# Nanobody variants against an actinomycete ABM domain protein

Target, an ABM domain-containing protein from Actinomycetota: MSVMVILRFRGGADFGGRLQPAVDVLAAKPGFEGADVVQNLDEPDLWALVMRWKDVGSYRRALGGYESKVVVVPLLSEAVDEASAYDFPERVGENIPRAGG

Starting nanobody (VHH): DVQLVESGGGLVQPGGSLRLSCAASGFTVPPFDMGWFRQAPGKEREFIGAIIWDGDTAYYAISERGRFTISRDNSKNTLYLQMNSLRPEDTAVYYCAAKTYFGPFRRSESAYQYWGQGTLVTVSS

Computed backbone of the complex, before any changes:
């Protein structure tokens, strides 16, 4: 039932290390299922944060709260301006945002 | 029906401040983000910043230099844009926008589904 969040970033050689504090905060949140910080093999200044979440609601709620406000959102908002939430094609029509959570 | 209504625009002198409001109503599902855009005469509409609804956390265009602050009042379902140290270059129609699509951090107008009619801000002597 997991959804995948793929955020891409342009950054220098230290950018992957910059993502780690945000990943640590998110990893403590309900519904977090894993994350990978990866670098493009052809374009070394192109990075990706690939995450799995129980559902879109858990991801949405994880971006709230004081730690996310200070650590996560400022960094993740640097992402390339593109849609970032994905699911398997057979499930896409089933991902409906829940009222209140 | 979703409605977004901006107010607070007007004439202000350079160096002045102005606070814009956006009253939101009609959402059956809370927006993921709400934000502000502006369009100066003869230019494309540009992103200023947005707030993630569930945590009250704002993020801003990379070019933003900290003169503008986005906030909201949950009790009145109202989004604010506080603009300080205004310059003639800030003259534009300011738009409130909301998105319900998945995932935040979008800065393009095509990512936002709901729009107000805009409020004019003129910065002039």
């Amino acid at each position: 039932m997991s959804v995948m969040v793929i955020l891409r970033f342009r950054g220098g050689a230290d950018f992957g290390g910059r993502l780690q504090p945000a990943v640590d905060v998110l990893a403590a949140k309900p519904g977090f299922e894993g994350a990978d910080v990866v670098q493009n093999l052809d374009e070394p200044d192109l990075w990706a944060l690939v995450m799995r979440w129980k559902d879109v609601g858990s991801y949405r709620r994880a971006l709230g709260g004081y730690e996310s406000k200070v650590v996560v959102v400022p960094l993740l908002s640097e992402a390339v301006d593109e849609a970032s939430a994905y699911d398997f094609p057979e499930r896409v029509g089933e991902n409906i945002p829940r009222a209140g959570g | 029906d979703v409605q977004l209504v901006e107010s607070g625009g007007g004439l202000v002198q350079p160096g002045g401040s102005l606070r814009l409001s956006c009253a939101a109503s009609g959402f059956t599902v809370p927006p993921f983000d709400m934000g502000w855009f502006r369009q100066a005469p003869g230019k494309e509409r540009e992103f200023i910043g947005a707030i993630i609804w569930d945590g009250d956390t704002a993020y801003y265009a990379i070019s933003e230099r900290g003169r503008f602050t986005i906030s909201r009042d949950n009790s009145k379902n109202t989004l604010y844009l506080q603009m300080n140290s205004l310059r003639p270059e800030d003259t534009a129609v300011y738009y409130c926008a909301a998105k319900t699509y998945f995932g935040p951090f979008r800065r393009s107008e095509s990512a936002y589904q709901y729009w107000g009619q805009g409020t004019l801000v003129t910065v002039s002597s």

The site combines a helical face, bearing target Arg60, Leu63, Val73 and Leu76, with loops around target Asp81 and Pro97. Structures and binding effects alike come from computational prediction, not measurement.

Numbering is sequential along each chain, and residues belong to the binder unless marked as the target's. Each mutant is built on and compared with the reference, the best design so far.

## 1. p.Pro30Tyr and p.Phe105Asn

In CDR1, the Pro30 backbone hydrogen-bonds to target Arg60. In CDR3, Phe105 rests against target Leu63, Leu76 and Ser77. In this model, the pair appears to leave the nanobody far worse at binding.

No reliable pose emerges. A polar amide probably suits the leucine patch poorly, though either substitution could be responsible.

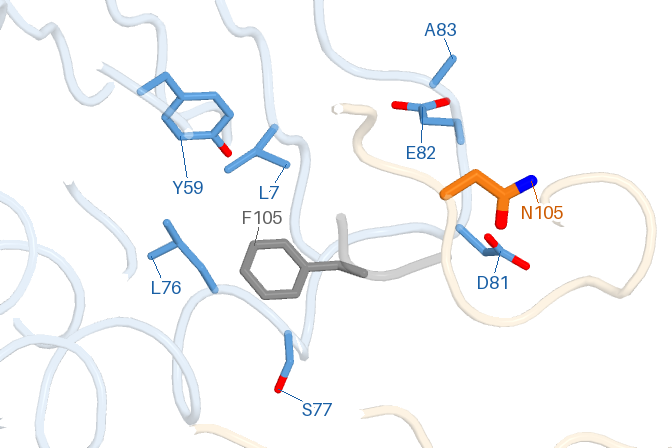
p.Phe105Asn, overlaid on the earlier pose, with the old side chain gray, the new orange, and target residues including Tyr59, Leu76 and Ser77 blue. In every panel, a dashed line is a polar contact in that particular model; the discussion ignores those that don't recur across predictions.

## 2. p.Phe32Tyr and p.Gln113Asp

Phe32 in CDR1 lies against target Arg60, while Gln113 in CDR3 has no lasting contact. Predicted engagement of the target intensifies, and this mutant becomes the reference.

Tyr32 keeps the packing, adds a backbone hydrogen bond to target Arg60 and reaches target Pro97. That arginine also gains a salt bridge with Asp33 and a bond to the Phe102 backbone, losing its bond to Pro31. This rearrangement may explain the gain, although Asp113, still without steady contact, could contribute indirectly.

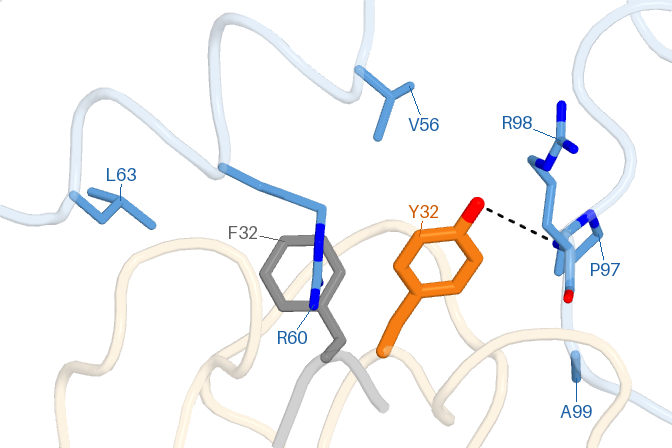
p.Phe32Tyr beside target Arg60, Pro97 and Arg98.

## 3. p.Asp33Gln and p.Phe105Trp

Asp33 pairs with target Arg60, and Phe105 covers the target's leucine patch. Set against the reference, the mutant's computed binding is judged far worse.

The binder cannot be placed with confidence. Glutamine lacks the charge for a salt bridge and tryptophan may crowd the patch, so both are suspects.

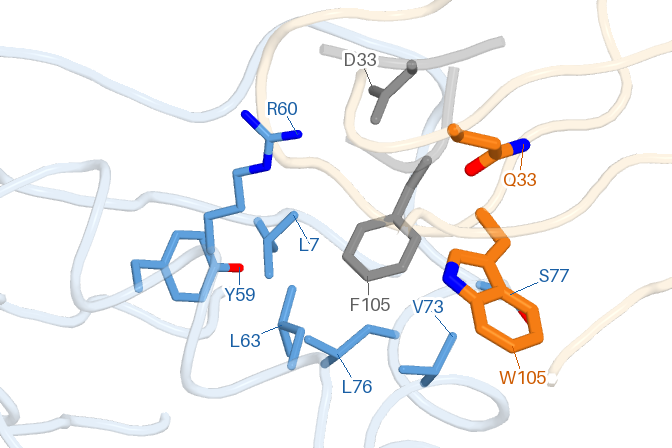
p.Phe105Trp and p.Asp33Gln with target Arg60, Leu63 and Leu76.

## 4. p.Phe105Gln and p.Arg107Lys

Phe105 sits on the target's leucines. Nearby, Arg107 hydrogen-bonds to the backbone of target Ser77 and Ala79, and through its own backbone to target Asp81. If these substitutions are made, binding is expected to be much poorer.

The pose is uncertain. Since lysine conserves the charge, replacing the hydrophobic ring seems the likelier cause.

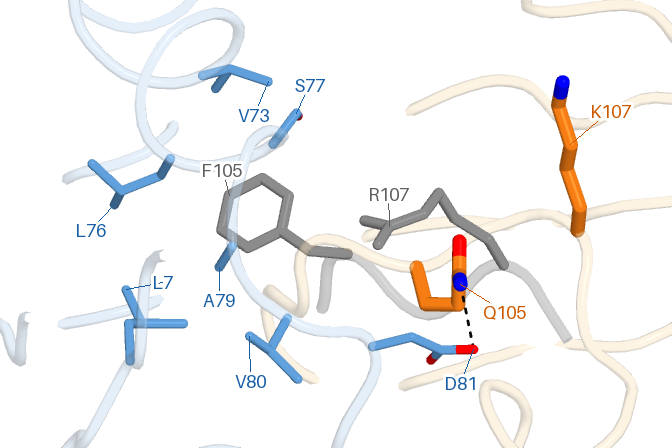
p.Phe105Gln and p.Arg107Lys with target Leu76, Ser77, Ala79 and Asp81.

## 5. p.Thr57Gly and p.Phe102Asn

Thr57 in CDR2 bonds to the target Leu63 backbone and touches target Lys69 and Val73. Phe102 in CDR3 nestles among target Val56, Asn95, Ile96 and Pro97. With both replaced, the modelled binder holds the target less firmly.

The pose shifts, both new residues merely graze the target, and the Asp33 salt bridge disappears. Lost nonpolar surface at either position plausibly lets the binder slide.

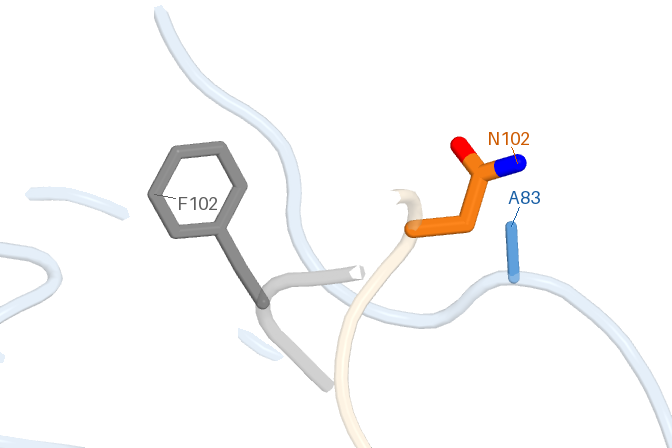
p.Phe102Asn near target Ala83, with the old binder overlaid on the new pose.

## 6. p.Arg106Asn and p.Ser108Lys

In CDR3, Arg106 forms a salt bridge with target Asp81 and touches target Glu82, while Ser108 hydrogen-bonds to the same aspartate. Once both substitutions are in the sequence, predicted affinity is far lower.

Asn106 still meets these acids but forms no salt bridge. Lys108 bonds to the target Asp81 backbone without restoring the ion pair, suggesting that the placement of positive charge matters.

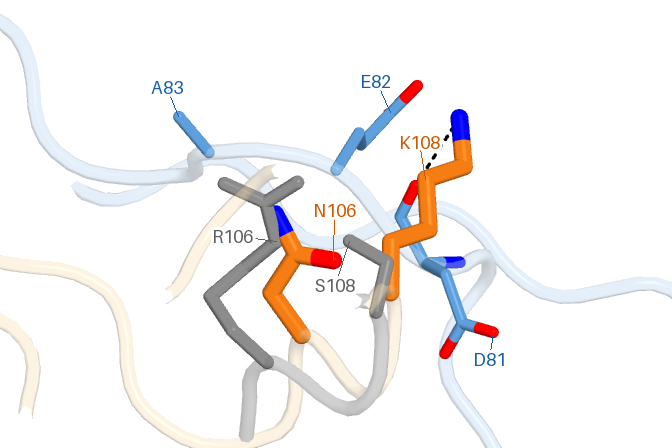
p.Arg106Asn and p.Ser108Lys beside target Asp81, Glu82 and Ala83.

## 7. p.Gly55Thr and p.Phe105Met

Gly55 in CDR2 only skims the surface near target Gly64, and Phe105 contacts target Leu63, Leu76 and Ser77. In this model, the changes appear to leave the nanobody worse at binding.

Thr55 reaches target Arg61 and Gly64. Met105 stays on the patch but trades target Leu63 for Val73. A flexible chain may fill this space less well than a ring, though threonine's effect is not isolated.

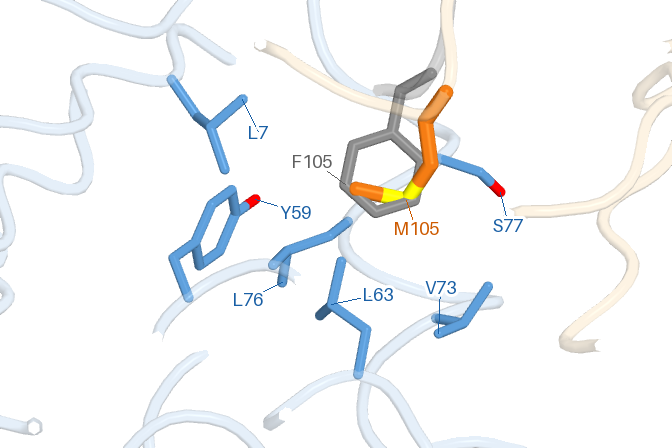
p.Phe105Met among target Leu63, Val73, Leu76 and Ser77.

## 8. p.Gly55Val and p.Tyr101Ser

Gly55 and CDR3's Tyr101 make only glancing contacts, including with target Arg60. Modelled engagement intensifies, and both substitutions pass into the new reference.

Val55 settles against target Arg61 and Gly64, Ser101 has no steady partner, and Asp54 loses its salt bridge to target Arg60. Added nonpolar packing is a plausible benefit, but removing the bulky tyrosine could also help.

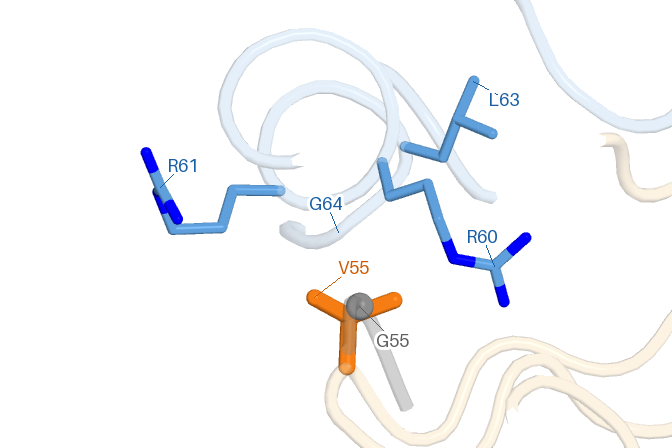
p.Gly55Val beside target Arg60, Arg61, Leu63 and Gly64.

## 9. p.Val29Glu and p.Ile52Met

Val29 in CDR1 touches target Arg98, and Ile52 in CDR2 touches target Leu63. Predicted binding is judged about equivalent to that of the reference, which stays.

Glu29 forms a salt bridge with target Arg98 as Asp54 switches from that residue to target Arg60. Met52 picks up target Val73 as Phe105 loses it. These exchanges may simply cancel.

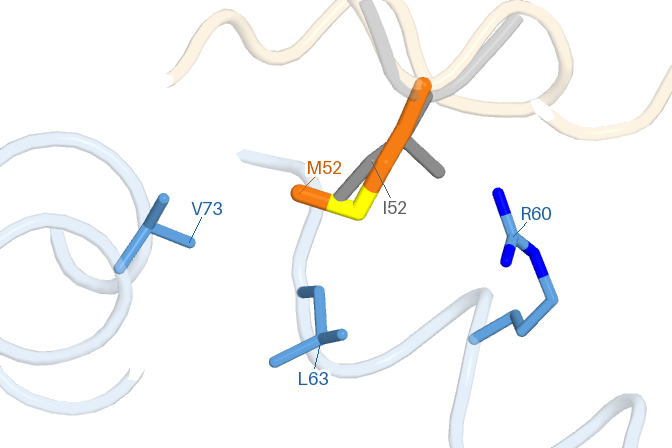
p.Ile52Met near target Arg60, Leu63 and Val73.

## 10. p.Tyr59Met and p.Arg107His

Binder Tyr59 in CDR2 leans on target Ser77, and Arg107 bonds to the backbone of target Ser77 and Ala79. If both are replaced, binding is expected to be poorer.

Met59 makes little contact. His107 keeps only the backbone bond to target Asp81, and Arg106 loses its salt bridge. Histidine is probably too short to reach arginine's other partners.

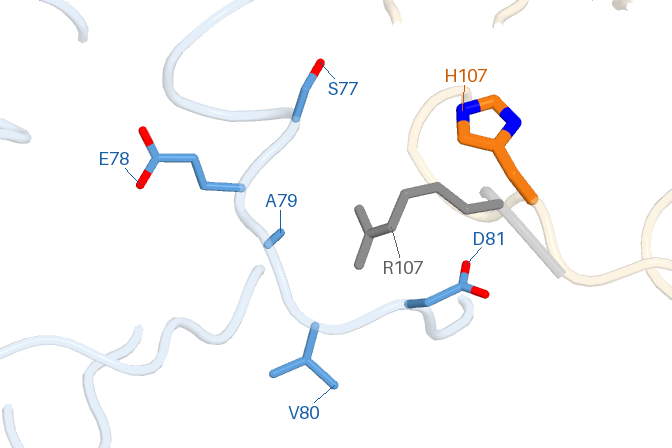
p.Arg107His beside target Ser77, Ala79 and Asp81.

## 11. p.Pro30Ser and p.Arg107Lys

The Pro30 backbone now bonds to target Arg98, while Arg107 links target Ser77, Ala79 and Asp81. With these substitutions, the modelled binder holds the target about as firmly, and neither is kept.

Ser30 loses the bond, but Lys107 retains arginine's hydrogen-bond partners. A long cationic donor seems sufficient, which points to Gln105 as the problem in mutant 4.

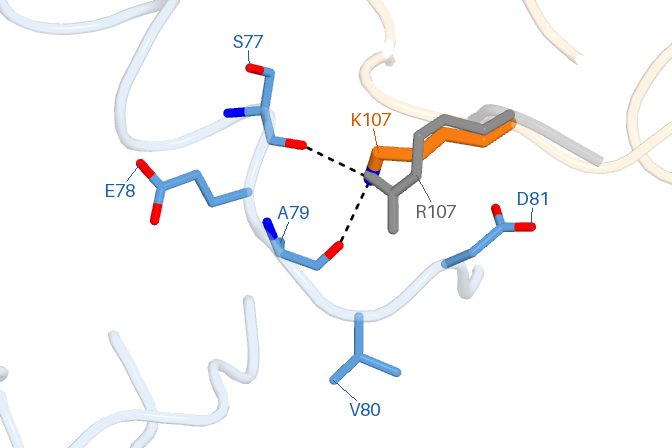
p.Arg107Lys beside target Ser77, Ala79 and Asp81.

## 12. p.Phe102Leu and p.Arg107Lys

Phe102 spans target Val56 and Asn95 to Pro97, and Arg107 grips the backbone around target Ala79. Once both substitutions are present, computed affinity is essentially unchanged, so the reference stands.

Leu102 keeps target Val56 and Pro97 and the backbone bond to target Arg60, while Lys107 again preserves the hydrogen bonds. Position 102 apparently favors hydrophobic bulk without needing a ring.

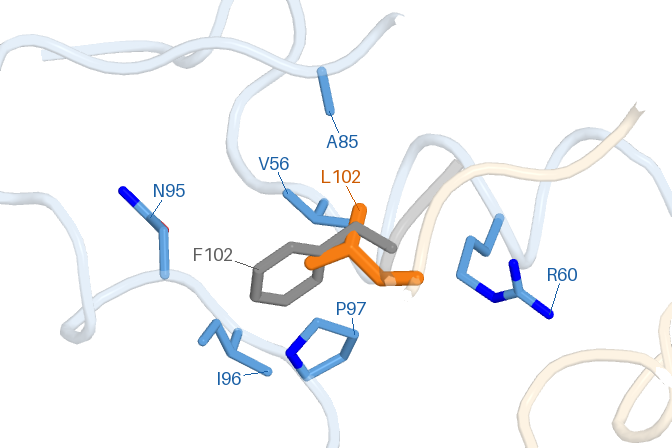
p.Phe102Leu among target Val56, Arg60 and Pro97.

## 13. p.Tyr32Trp and p.Gly103Tyr

Tyr32 lies against target Arg60 and Arg98, and Gly103 in CDR3 brushes target Arg60 and Ser84. In this model, the pair appears to weaken binding.

Tyr103 reaches target Ala83 and Ala85, but Trp32 loses the packing and the backbone bond to target Arg60. Extra bulk at either position may disturb the fit around that arginine.

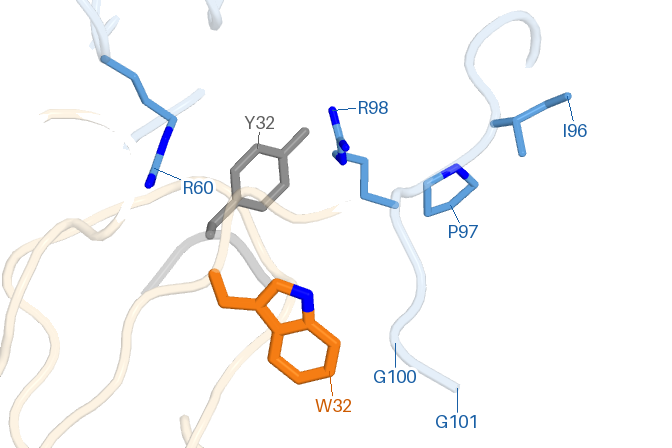
p.Tyr32Trp near target Arg60, Pro97 and Arg98.

## 14. p.Thr57Tyr and p.Arg106His

Thr57 bonds to the target Leu63 backbone, and Arg106 pairs with target Asp81. Predicted engagement wanes sharply.

Tyr57 bonds to the target Lys69 backbone instead, and Asp56 loses its bond to that lysine. His106 contacts target Asp81 through Ala83 without a salt bridge. As in mutant 6, the missing charge is a plausible cause, though tyrosine may share the blame.

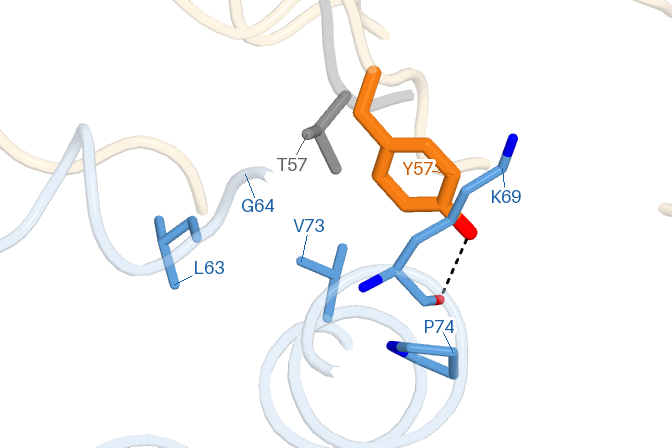
p.Thr57Tyr beside target Leu63, Lys69 and Val73.

## 15. p.Thr57Ser and p.Arg107Thr

Thr57 rests on target Lys69 and Val73, while Arg107 reaches target Ser77 and Ala79. Compared with the reference, computed binding is judged far worse.

There is no dependable pose to inspect. Threonine probably lacks the reach needed at 107, and serine also removes a packing methyl group at 57.

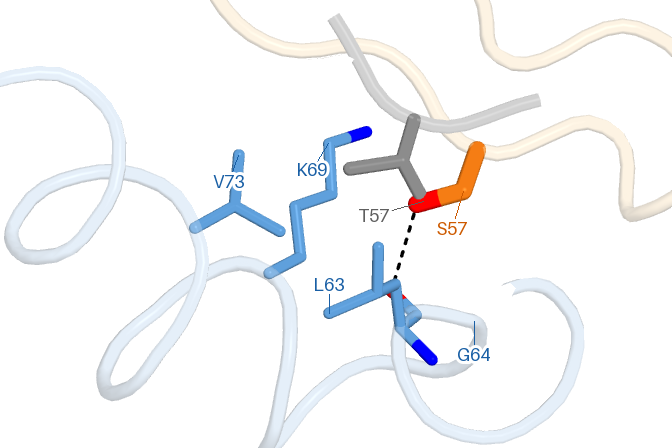
p.Thr57Ser with target Leu63, Lys69 and Val73.

## 16. p.Val55Tyr and p.Arg107Tyr

Val55 sits against target Arg61 and Gly64, and Arg107 ties into the backbone of target Ser77 and Ala79. If both become tyrosine, binding is expected to be much poorer.

The binder shifts, leaving Tyr55 only grazing target Lys69, and Tyr107 target Leu76 and Ser77. Rigid rings seem ill suited to replacing a compact contact or a flexible donor, though their effects cannot be separated.

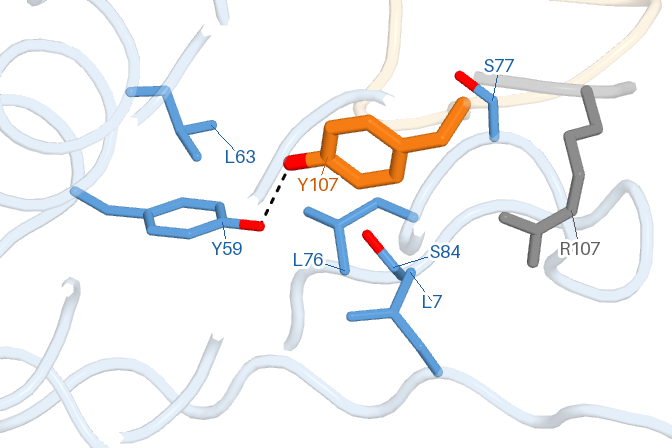
p.Arg107Tyr near target Leu76 and Ser77, with the old binder overlaid on the new pose.

## 17. p.Tyr59Ser and p.Tyr114Lys

Binder Tyr59 touches target Ser77, and Tyr114 in CDR3 hydrogen-bonds to the target Gly100 backbone. With both replaced, the binder is predicted to hold the target about as firmly, and the reference stays.

Ser59 makes faint contact and Lys114 none that persists. Several contacts with target Arg98 also lapse, suggesting that the target's tail contributes little.

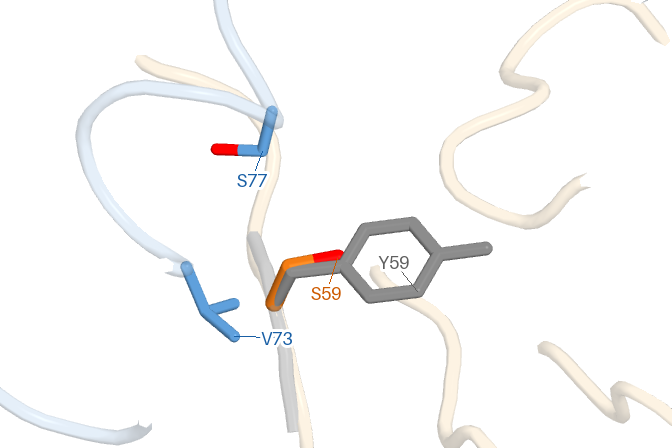
p.Tyr59Ser near target Val73 and Ser77.

## What the target wants from a binder

The best design is mutant 8, which carries p.Phe32Tyr, p.Gly55Val, p.Tyr101Ser and p.Gln113Asp and is predicted to bind far better than the start.

Its sequence: DVQLVESGGGLVQPGGSLRLSCAASGFTVPPYDMGWFRQAPGKEREFIGAIIWDVDTAYYAISERGRFTISRDNSKNTLYLQMNSLRPEDTAVYYCAAKTSFGPFRRSESAYDYWGQGTLVTVSS

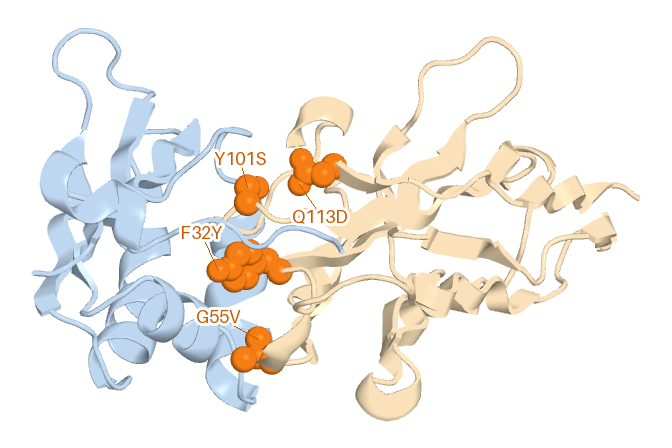
The whole final complex, with the target pale blue, the binder pale orange and side chains that differ from the start as orange spheres.

Because substitutions come in pairs, preferences at single positions are inferred. The predictions favor an interface carried by CDR3: phenylalanine at 105 on the target's leucine patch, phenylalanine or leucine at 102, Arg106 and Ser108 at target Asp81, and arginine or lysine at 107 to reach the target backbone. In support, they favor Tyr32 and Asp33 around target Arg60, with compact Val55 and Thr57 against the helical face.

Positions 29, 30, 52, 59 and 114 appear to tolerate some change. The predictions disfavor polar amides at 102 or 105, tryptophan or methionine at 105, loss of charge at 33, 106 or 107, and larger aromatic side chains at 32, 55, 57 or 103.